# Side-chain changes in a nanobody against bacterial acyl carrier protein

A phenylalanine projects from a helix of the target, bacterial acyl carrier protein, and the starting nanobody surrounds it with loop and framework side chains.

Target sequence: MSQDVLAKLIDVASQHFKVDRTTLTPETDFFKELGINSFQALSLLSEIEKKFSIEIPDYELQGVNTFNQLAEVISSRIG

Starting binder sequence: EVQLVESGGGLVQPGGSLTLSCAASGSTSGIGYMAWYRQAPGKKRELVAGIESDGSTYYMDSVKGRFTISRDNAKNSVYLQMNSLRAEDTAVYYCAAEDIESRSFLGVYWGQGTLVTVSS

A model of the two together, with the target as the first chain:
Amino acid sequence: MSQDVLAKLIDVASQHFKVDRTTLTPETDFFKELGINSFQALSLLSEIEKKFSIEIPDYELQGVNTFNQLAEVISSRIG
Amino acid sequence: EVQLVESGGGLVQPGGSLTLSCAASGSTSGIGYMAWYRQAPGKKRELVAGIESDGSTYYMDSVKGRFTISRDNAKNSVYLQMNSLRAEDTAVYYCAAEDIESRSFLGVYWGQGTLVTVSS
């Protein structure tokens, strides 16, 4: 369920941003804690869409700032 | 908010050059990172080149050495000099800018796009 998605998401993000995955939690904020900009976020989103074979509409990304929130969106698109 | 207007697209032969321009207007004090993306028919939009407000640049591997991104902070404009153009560079090119006060998945403004066609 969403925990499997969350684990895969954290792994993808760890590799994409070159950060130690042990520093990442479900509540880690992409922008405030990892300091990524909006373009880096779009780059991650593109990789996620490829990894999970999904397309995420913009309106589902409003207010999405943490791994847990993004994992929930991904899970809803997988089915 | 911010409006982005691209220009400079057109039809060019392989090996040719084009310069794309993008001017930002509106609430431009919040603009941080600026970039050029492109989208070929049937493909997803991809980052081509980006530039920080301090001038630091990024290029995708396939355009390194051929494309140069630059910006004019006084004019709130970004430019893409495209040299040694190839057929695979054919795409609609989009100007993009980050709103630094609202960093998020939705914190990027997009232009309308300008078509670049590289064809013999």

Numbering is sequential along each chain and follows no antibody scheme. All structures and binding outcomes here are computed, not measured.

That phenylalanine, target Phe39, meets binder Tyr33, Ala35, Tyr37, Ala96, Glu98 and Val108. Beside it, target Ser38 forms hydrogen bonds with the binder's CDR3 loop, whose Phe105 lies in a hydrophobic pocket nearby. Each variant is built on and compared with the baseline, the best design up to that point.

## Tyr33 to Glu

Binder Tyr33, in CDR1, rests against target Phe39. The Glu variant is predicted to bind more tightly than the starting design and becomes the baseline. Glu33 keeps the Phe39 contact and adds a hydrogen bond to target Asn37, which probably outweighs the lost packing between binder Glu98 and target Ser38.

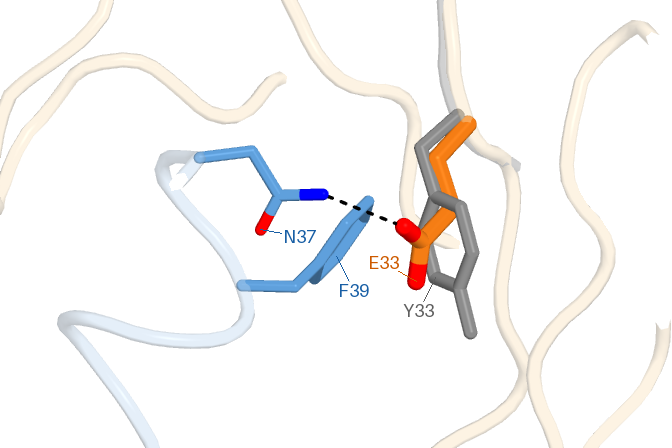
Tyr33 to Glu near target Asn37 and Phe39, with the old side chain gray, the new one orange and target residues blue. The close-ups each come from a single predicted structure, whose polar contacts are dashed; only those that persist from model to model count as bonds in the text.

## Gly107 to Leu

Binder Gly107, in CDR3, only grazes target Ser38. With Leu, the binder is expected to bind far less readily, so Gly stays. No reliable bound arrangement emerges. The loop may lack room for a side chain here, or may need glycine's backbone freedom.

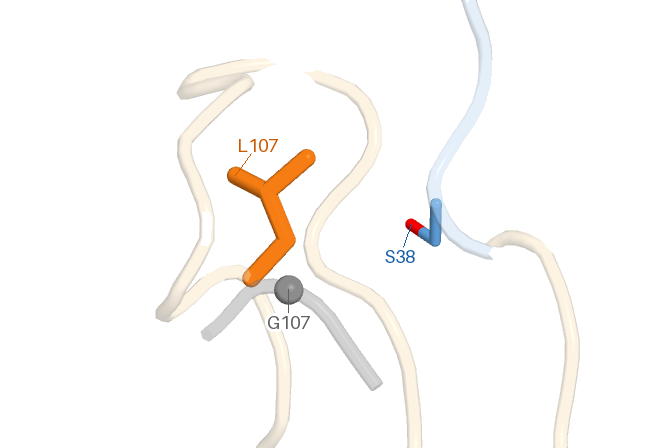
Gly107 to Leu near target Ser38.

## Ser104 to Trp

In the baseline, binder Ser104 touches target Phe31 and makes a backbone hydrogen bond to target Ser38. The computed result for Trp is far worse, and Ser is retained. The variant cannot be placed on the target with confidence, perhaps because the indole crowds a closely fitted stretch of CDR3.

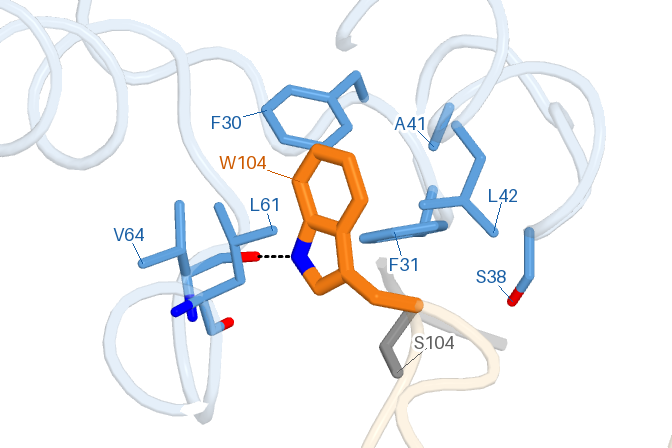
Ser104 to Trp, with target residues including Phe30, Phe31 and Ser38.

## Glu33 to Phe

Binder Glu33 contacts both Asn37 and Phe39 of the target. The predicted effect of Phe is a much looser hold, so Glu remains. The ring touches Phe39 but cannot replace the hydrogen bond to Asn37. Binder Ala35, Tyr37 and Ala96 also lose Phe39 while binder Leu47 gains it, suggesting a shift in how the partners sit together.

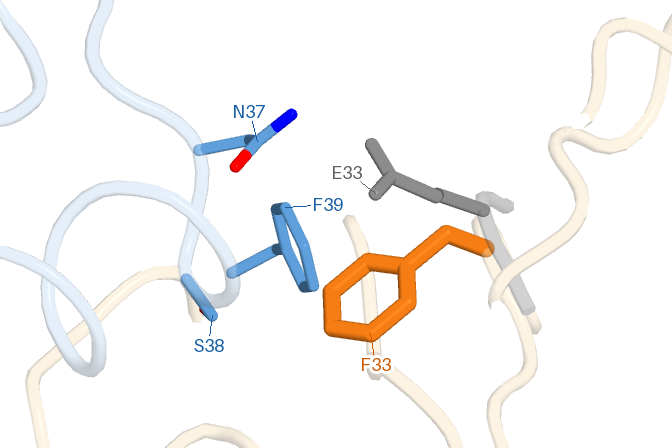
Glu33 to Phe beside target Asn37, Ser38 and Phe39.

## Ser102 to Arg

Binder Ser102, in CDR3, makes marginal contact with target Ser38. The Arg variant is predicted to bind more tightly than the baseline and is carried forward. Arg102 is just as peripheral, so the contacts do not explain the gain.

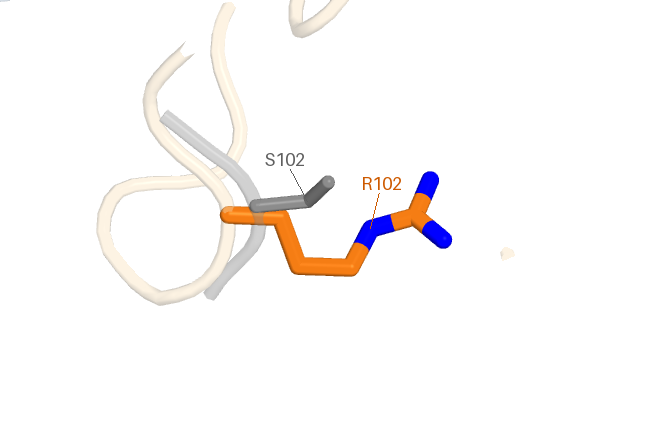
Ser102 to Arg, with no target residue near enough to draw.

## Arg103 to Tyr

Binder Arg103, in CDR3, lies against target Phe31 and Asn37. With Tyr, the binder is expected to bind much less readily, and the change is dropped. Tyr touches the same residues, leaving the cause unclear, although a rigid ring may fit this surface less well.

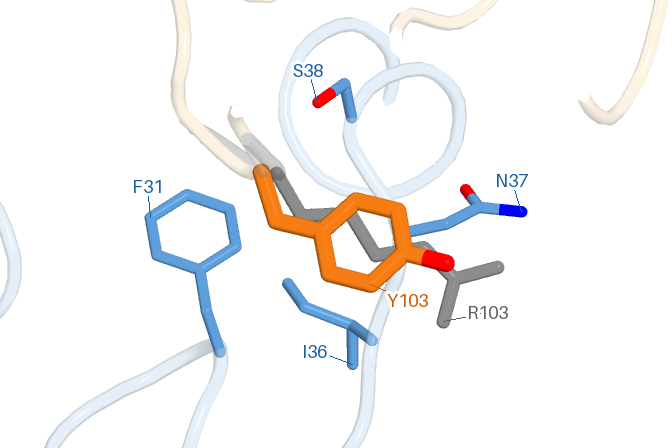
Arg103 to Tyr near target Phe31, Ile36, Asn37 and Ser38.

## Ala35 to Thr and Arg103 to Leu

Binder Ala35, in CDR1, touches target Phe39, while binder Arg103 meets target Phe31 and Asn37. Against the baseline, the pair is computed to be far worse, and neither change is kept. Both new residues preserve those contacts, but binder Phe105 loses target Phe31 and Leu70. Poorer seating in the pocket may be responsible, though it cannot be assigned to either change alone.

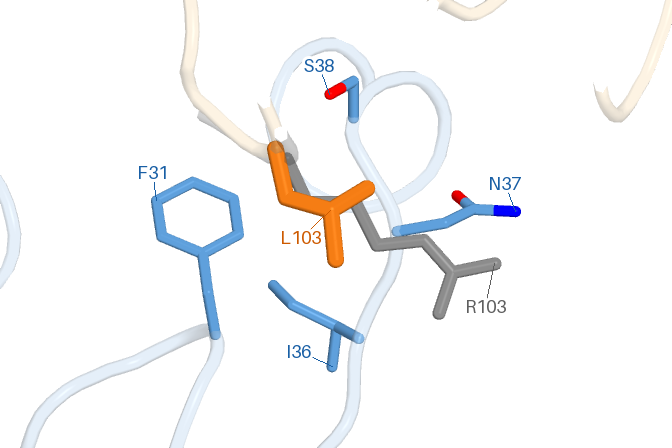
Arg103 to Leu near target Phe31, Ile36, Asn37 and Ser38.

## Ala96 to Tyr

Binder Ala96, at the base of CDR3, sits against target Phe39. The modelled hold with Tyr is far looser, so Ala stays. No dependable complex is obtained. A phenol ring probably takes up space that the methyl group leaves for Phe39.

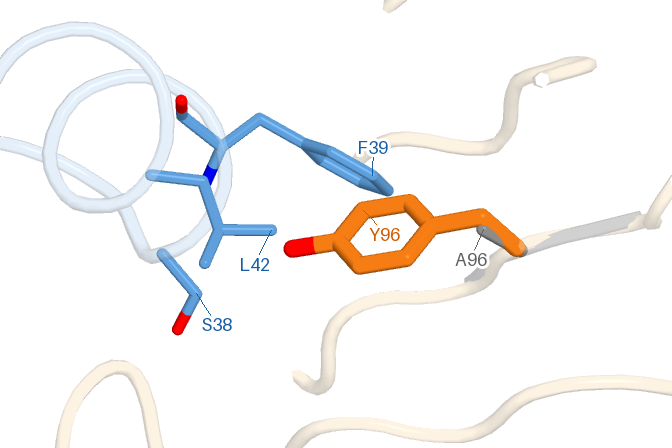
Ala96 to Tyr, overlaid on the earlier design's pose, with target Ser38, Phe39 and Leu42.

## Phe105 to Val

In the baseline, binder Phe105 reaches target Phe30, Phe31, Ala41, Leu45, Leu61, Val64 and Leu70. The Val variant is predicted to bind far less tightly and is set aside. Val touches only target Ala41, Leu42 and Leu61, and binder Leu106 loses its contact with Leu61. The short side chain appears to leave the depth of the pocket empty.

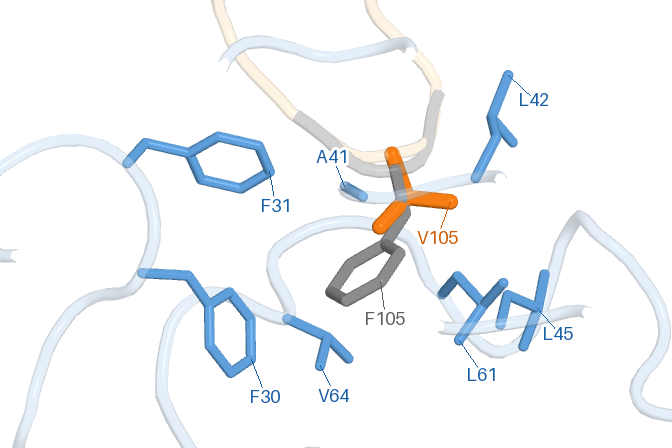
Phe105 to Val among target Phe30, Phe31, Ala41, Leu42, Leu45, Leu61 and Val64.

## Thr57 to Ala and Ile100 to Pro

Neither binder Thr57, in CDR2, nor Ile100, in CDR3, touches the target consistently. With both changes, the binder is expected to bind more readily, and it becomes the baseline. The new residues also lack steady contacts, but binder Glu98 regains packing and a hydrogen bond with target Ser38, while binder Ser104 loses target Phe31. Proline may help shape CDR3, although this variant does not separate the two changes.

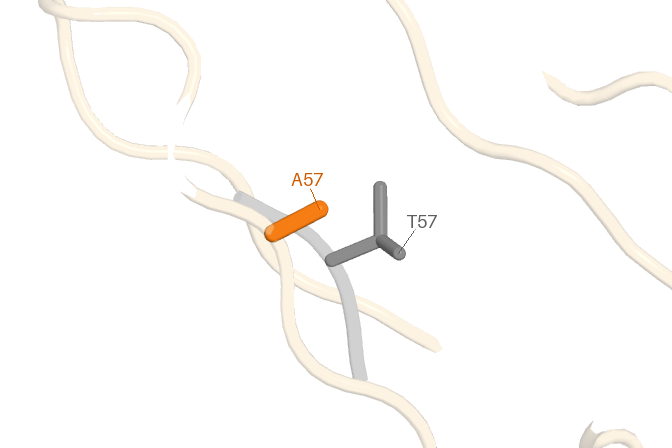
Thr57 to Ala, with no target residue close enough to show.

## Glu98 to Tyr and Arg103 to Met

Binder Glu98 lies along target Asn37, Ser38 and Phe39, hydrogen bonding to the serine's backbone and side chain. Binder Arg103 touches target Phe31 and Asn37. The computed outcome is far worse than the baseline, and both changes are discarded. The bound position is uncertain. Losing the carboxylate is a plausible cause, but Met may contribute.

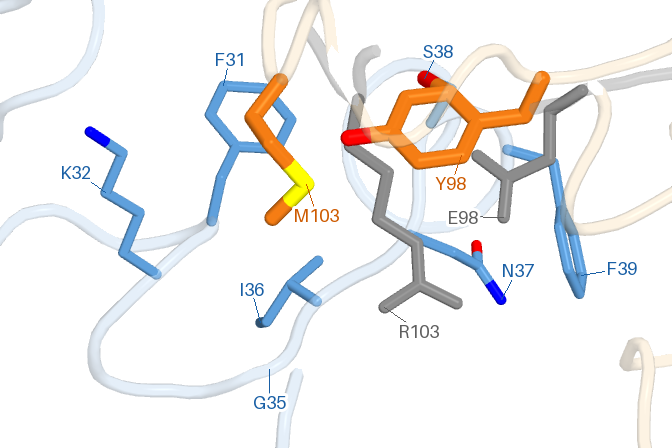
Glu98 to Tyr and Arg103 to Met, with target residues including Phe31, Asn37, Ser38 and Phe39.

## Gly30 to Ser and Glu33 to Ala

Binder Gly30, in CDR1, has no lasting target contact, whereas Glu33 engages target Asn37 and Phe39. The predicted hold is much looser, and the baseline stands. Ser30 gains no steady contact, and Ala33 keeps only Phe39. Binder Glu52 takes up a hydrogen bond to Asn37, but binder Phe105 loses target Phe31 and Leu70, and binder Val108 loses target Ser38. Removal of Glu33 is the likelier cause, though it is not isolated.

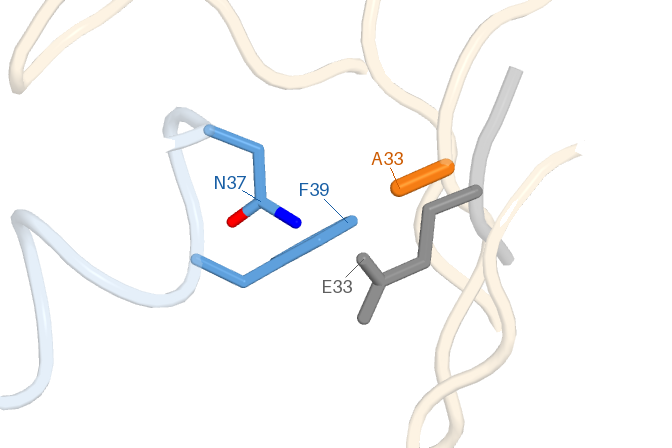
Glu33 to Ala beside target Asn37 and Phe39.

## Glu98 to Asp

Binder Glu98 spans target Asn37 to Phe39 and hydrogen bonds to Ser38. The Asp variant is predicted to bind far less tightly than the baseline, so Glu is kept. Asp preserves the hydrogen bonds and loses only the packing against Ser38. Since the charge is unchanged, reach seems to matter: the shorter chain may form the same bonds with poorer geometry.

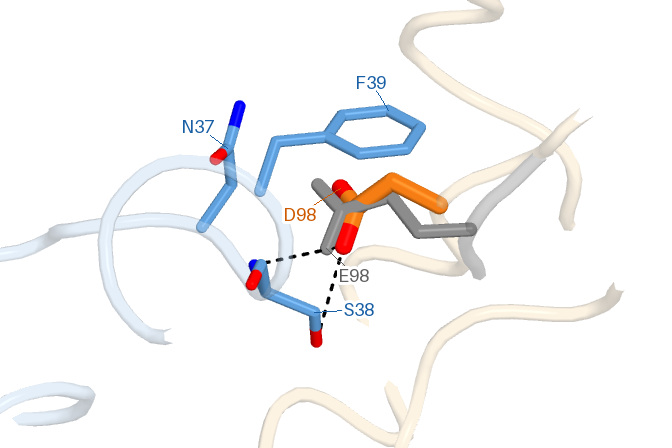
Glu98 to Asp beside target Asn37, Ser38 and Phe39.

## Val108 to Ile

Binder Val108, in CDR3, nestles against target Ser38, Phe39 and Leu42. With Ile, the binder is expected to bind less readily, and Val remains. Ile keeps these neighbors, and binder Tyr37 gains contact with target Leu42. The contacts show no clear defect, but the added methyl group may crowd a snug site.

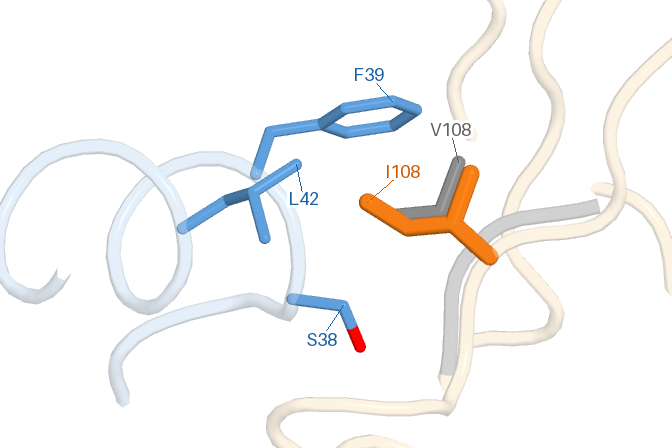
Val108 to Ile against target Ser38, Phe39 and Leu42.

## Arg103 to Pro

Binder Arg103 rests on target Phe31 and Asn37. The Pro variant is computed to be roughly equivalent to the baseline and is not adopted. Pro keeps both contacts, although binder Glu98 loses its hydrogen bonds and packing with target Ser38. A positive charge at position 103 thus seems dispensable. Proline may offset the losses by stiffening the loop in a way that Tyr cannot.

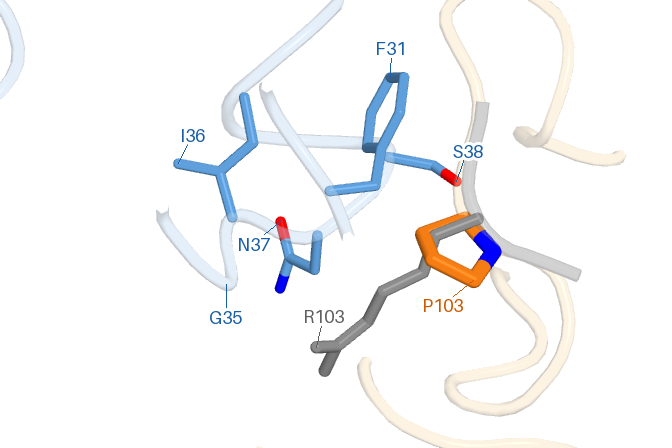
Arg103 to Pro near target Phe31, Gly35, Ile36, Asn37 and Ser38.

## Glu33 to Pro

Binder Glu33 hydrogen bonds to target Asn37 and leans on target Phe39. The modelled effect of Pro is a looser hold, so Glu stays. Pro still touches Phe39 but offers Asn37 no polar group, which probably accounts for the decline.

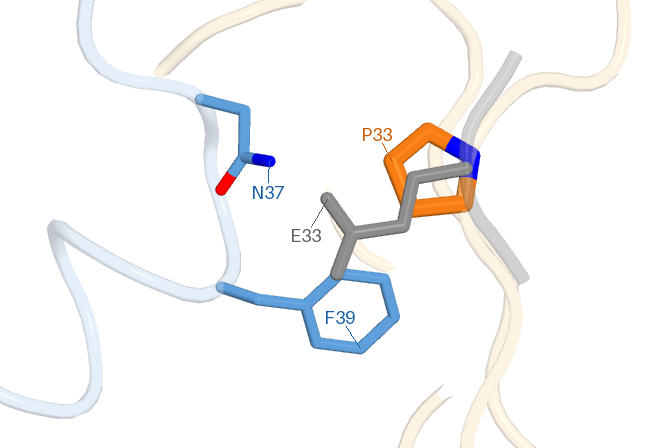
Glu33 to Pro beside target Asn37 and Phe39.

## Glu33 to Ala and Pro100 to Ile

Binder Glu33 meets target Asn37 and Phe39, while binder Pro100 has no consistent target contact. This variant is predicted to bind far less tightly than the baseline and is not kept. Ala33 loses the Asn37 bond, and Ile100 makes no steady contact. As in the earlier Ala33 variant, binder Glu52 bonds to Asn37 while binder Phe105 and Val108 lose some of their packing. The repeated pattern suggests a role for Ala33, although removing the proline may add to the loss.

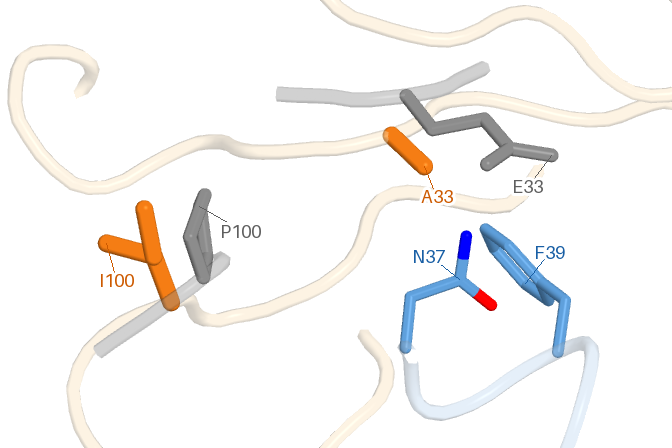
Glu33 to Ala and Pro100 to Ile, with target Asn37 and Phe39.

## The resulting design

The best design overall combines Tyr33 to Glu, Thr57 to Ala, Ile100 to Pro and Ser102 to Arg. It is predicted to bind far better than the starting nanobody, and its interface is modelled with confidence.

Final binder sequence: EVQLVESGGGLVQPGGSLTLSCAASGSTSGIGEMAWYRQAPGKKRELVAGIESDGSAYYMDSVKGRFTISRDNAKNSVYLQMNSLRAEDTAVYYCAAEDPERRSFLGVYWGQGTLVTVSS

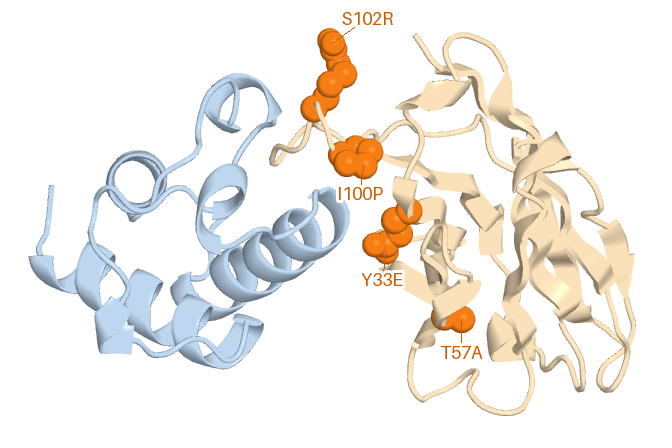
The whole final complex, with the target pale blue, the binder pale orange and side chains that differ from the start as orange spheres.

## What this target wants from a binder

The predictions favor a large hydrophobic side chain at binder position 105, where Phe reaches target Phe30, Phe31, Val64 and Leu70 and Val falls short. They also favor glutamates facing the target's polar Asn37 and Ser38: binder Glu33 for the asparagine and Glu98, with its full length, for the serine.

Around target Phe39 and Leu42, compact binder residues are preferred, namely Ala96, Val108 and possibly Ala35. Binder Tyr37, Leu106 and Trp110 add packing, and Lys44 forms a salt bridge with target Glu49, but these positions are untested. At the periphery, the predictions favor binder Arg102 and the pairing of Ala57 with Pro100.

The predictions argue against bulky side chains at binder positions 96, 104 and 107, and against Tyr at 103, where Arg and Pro fare about equally. They also disfavor replacing Glu33 with a residue that touches target Phe39 without bonding to Asn37.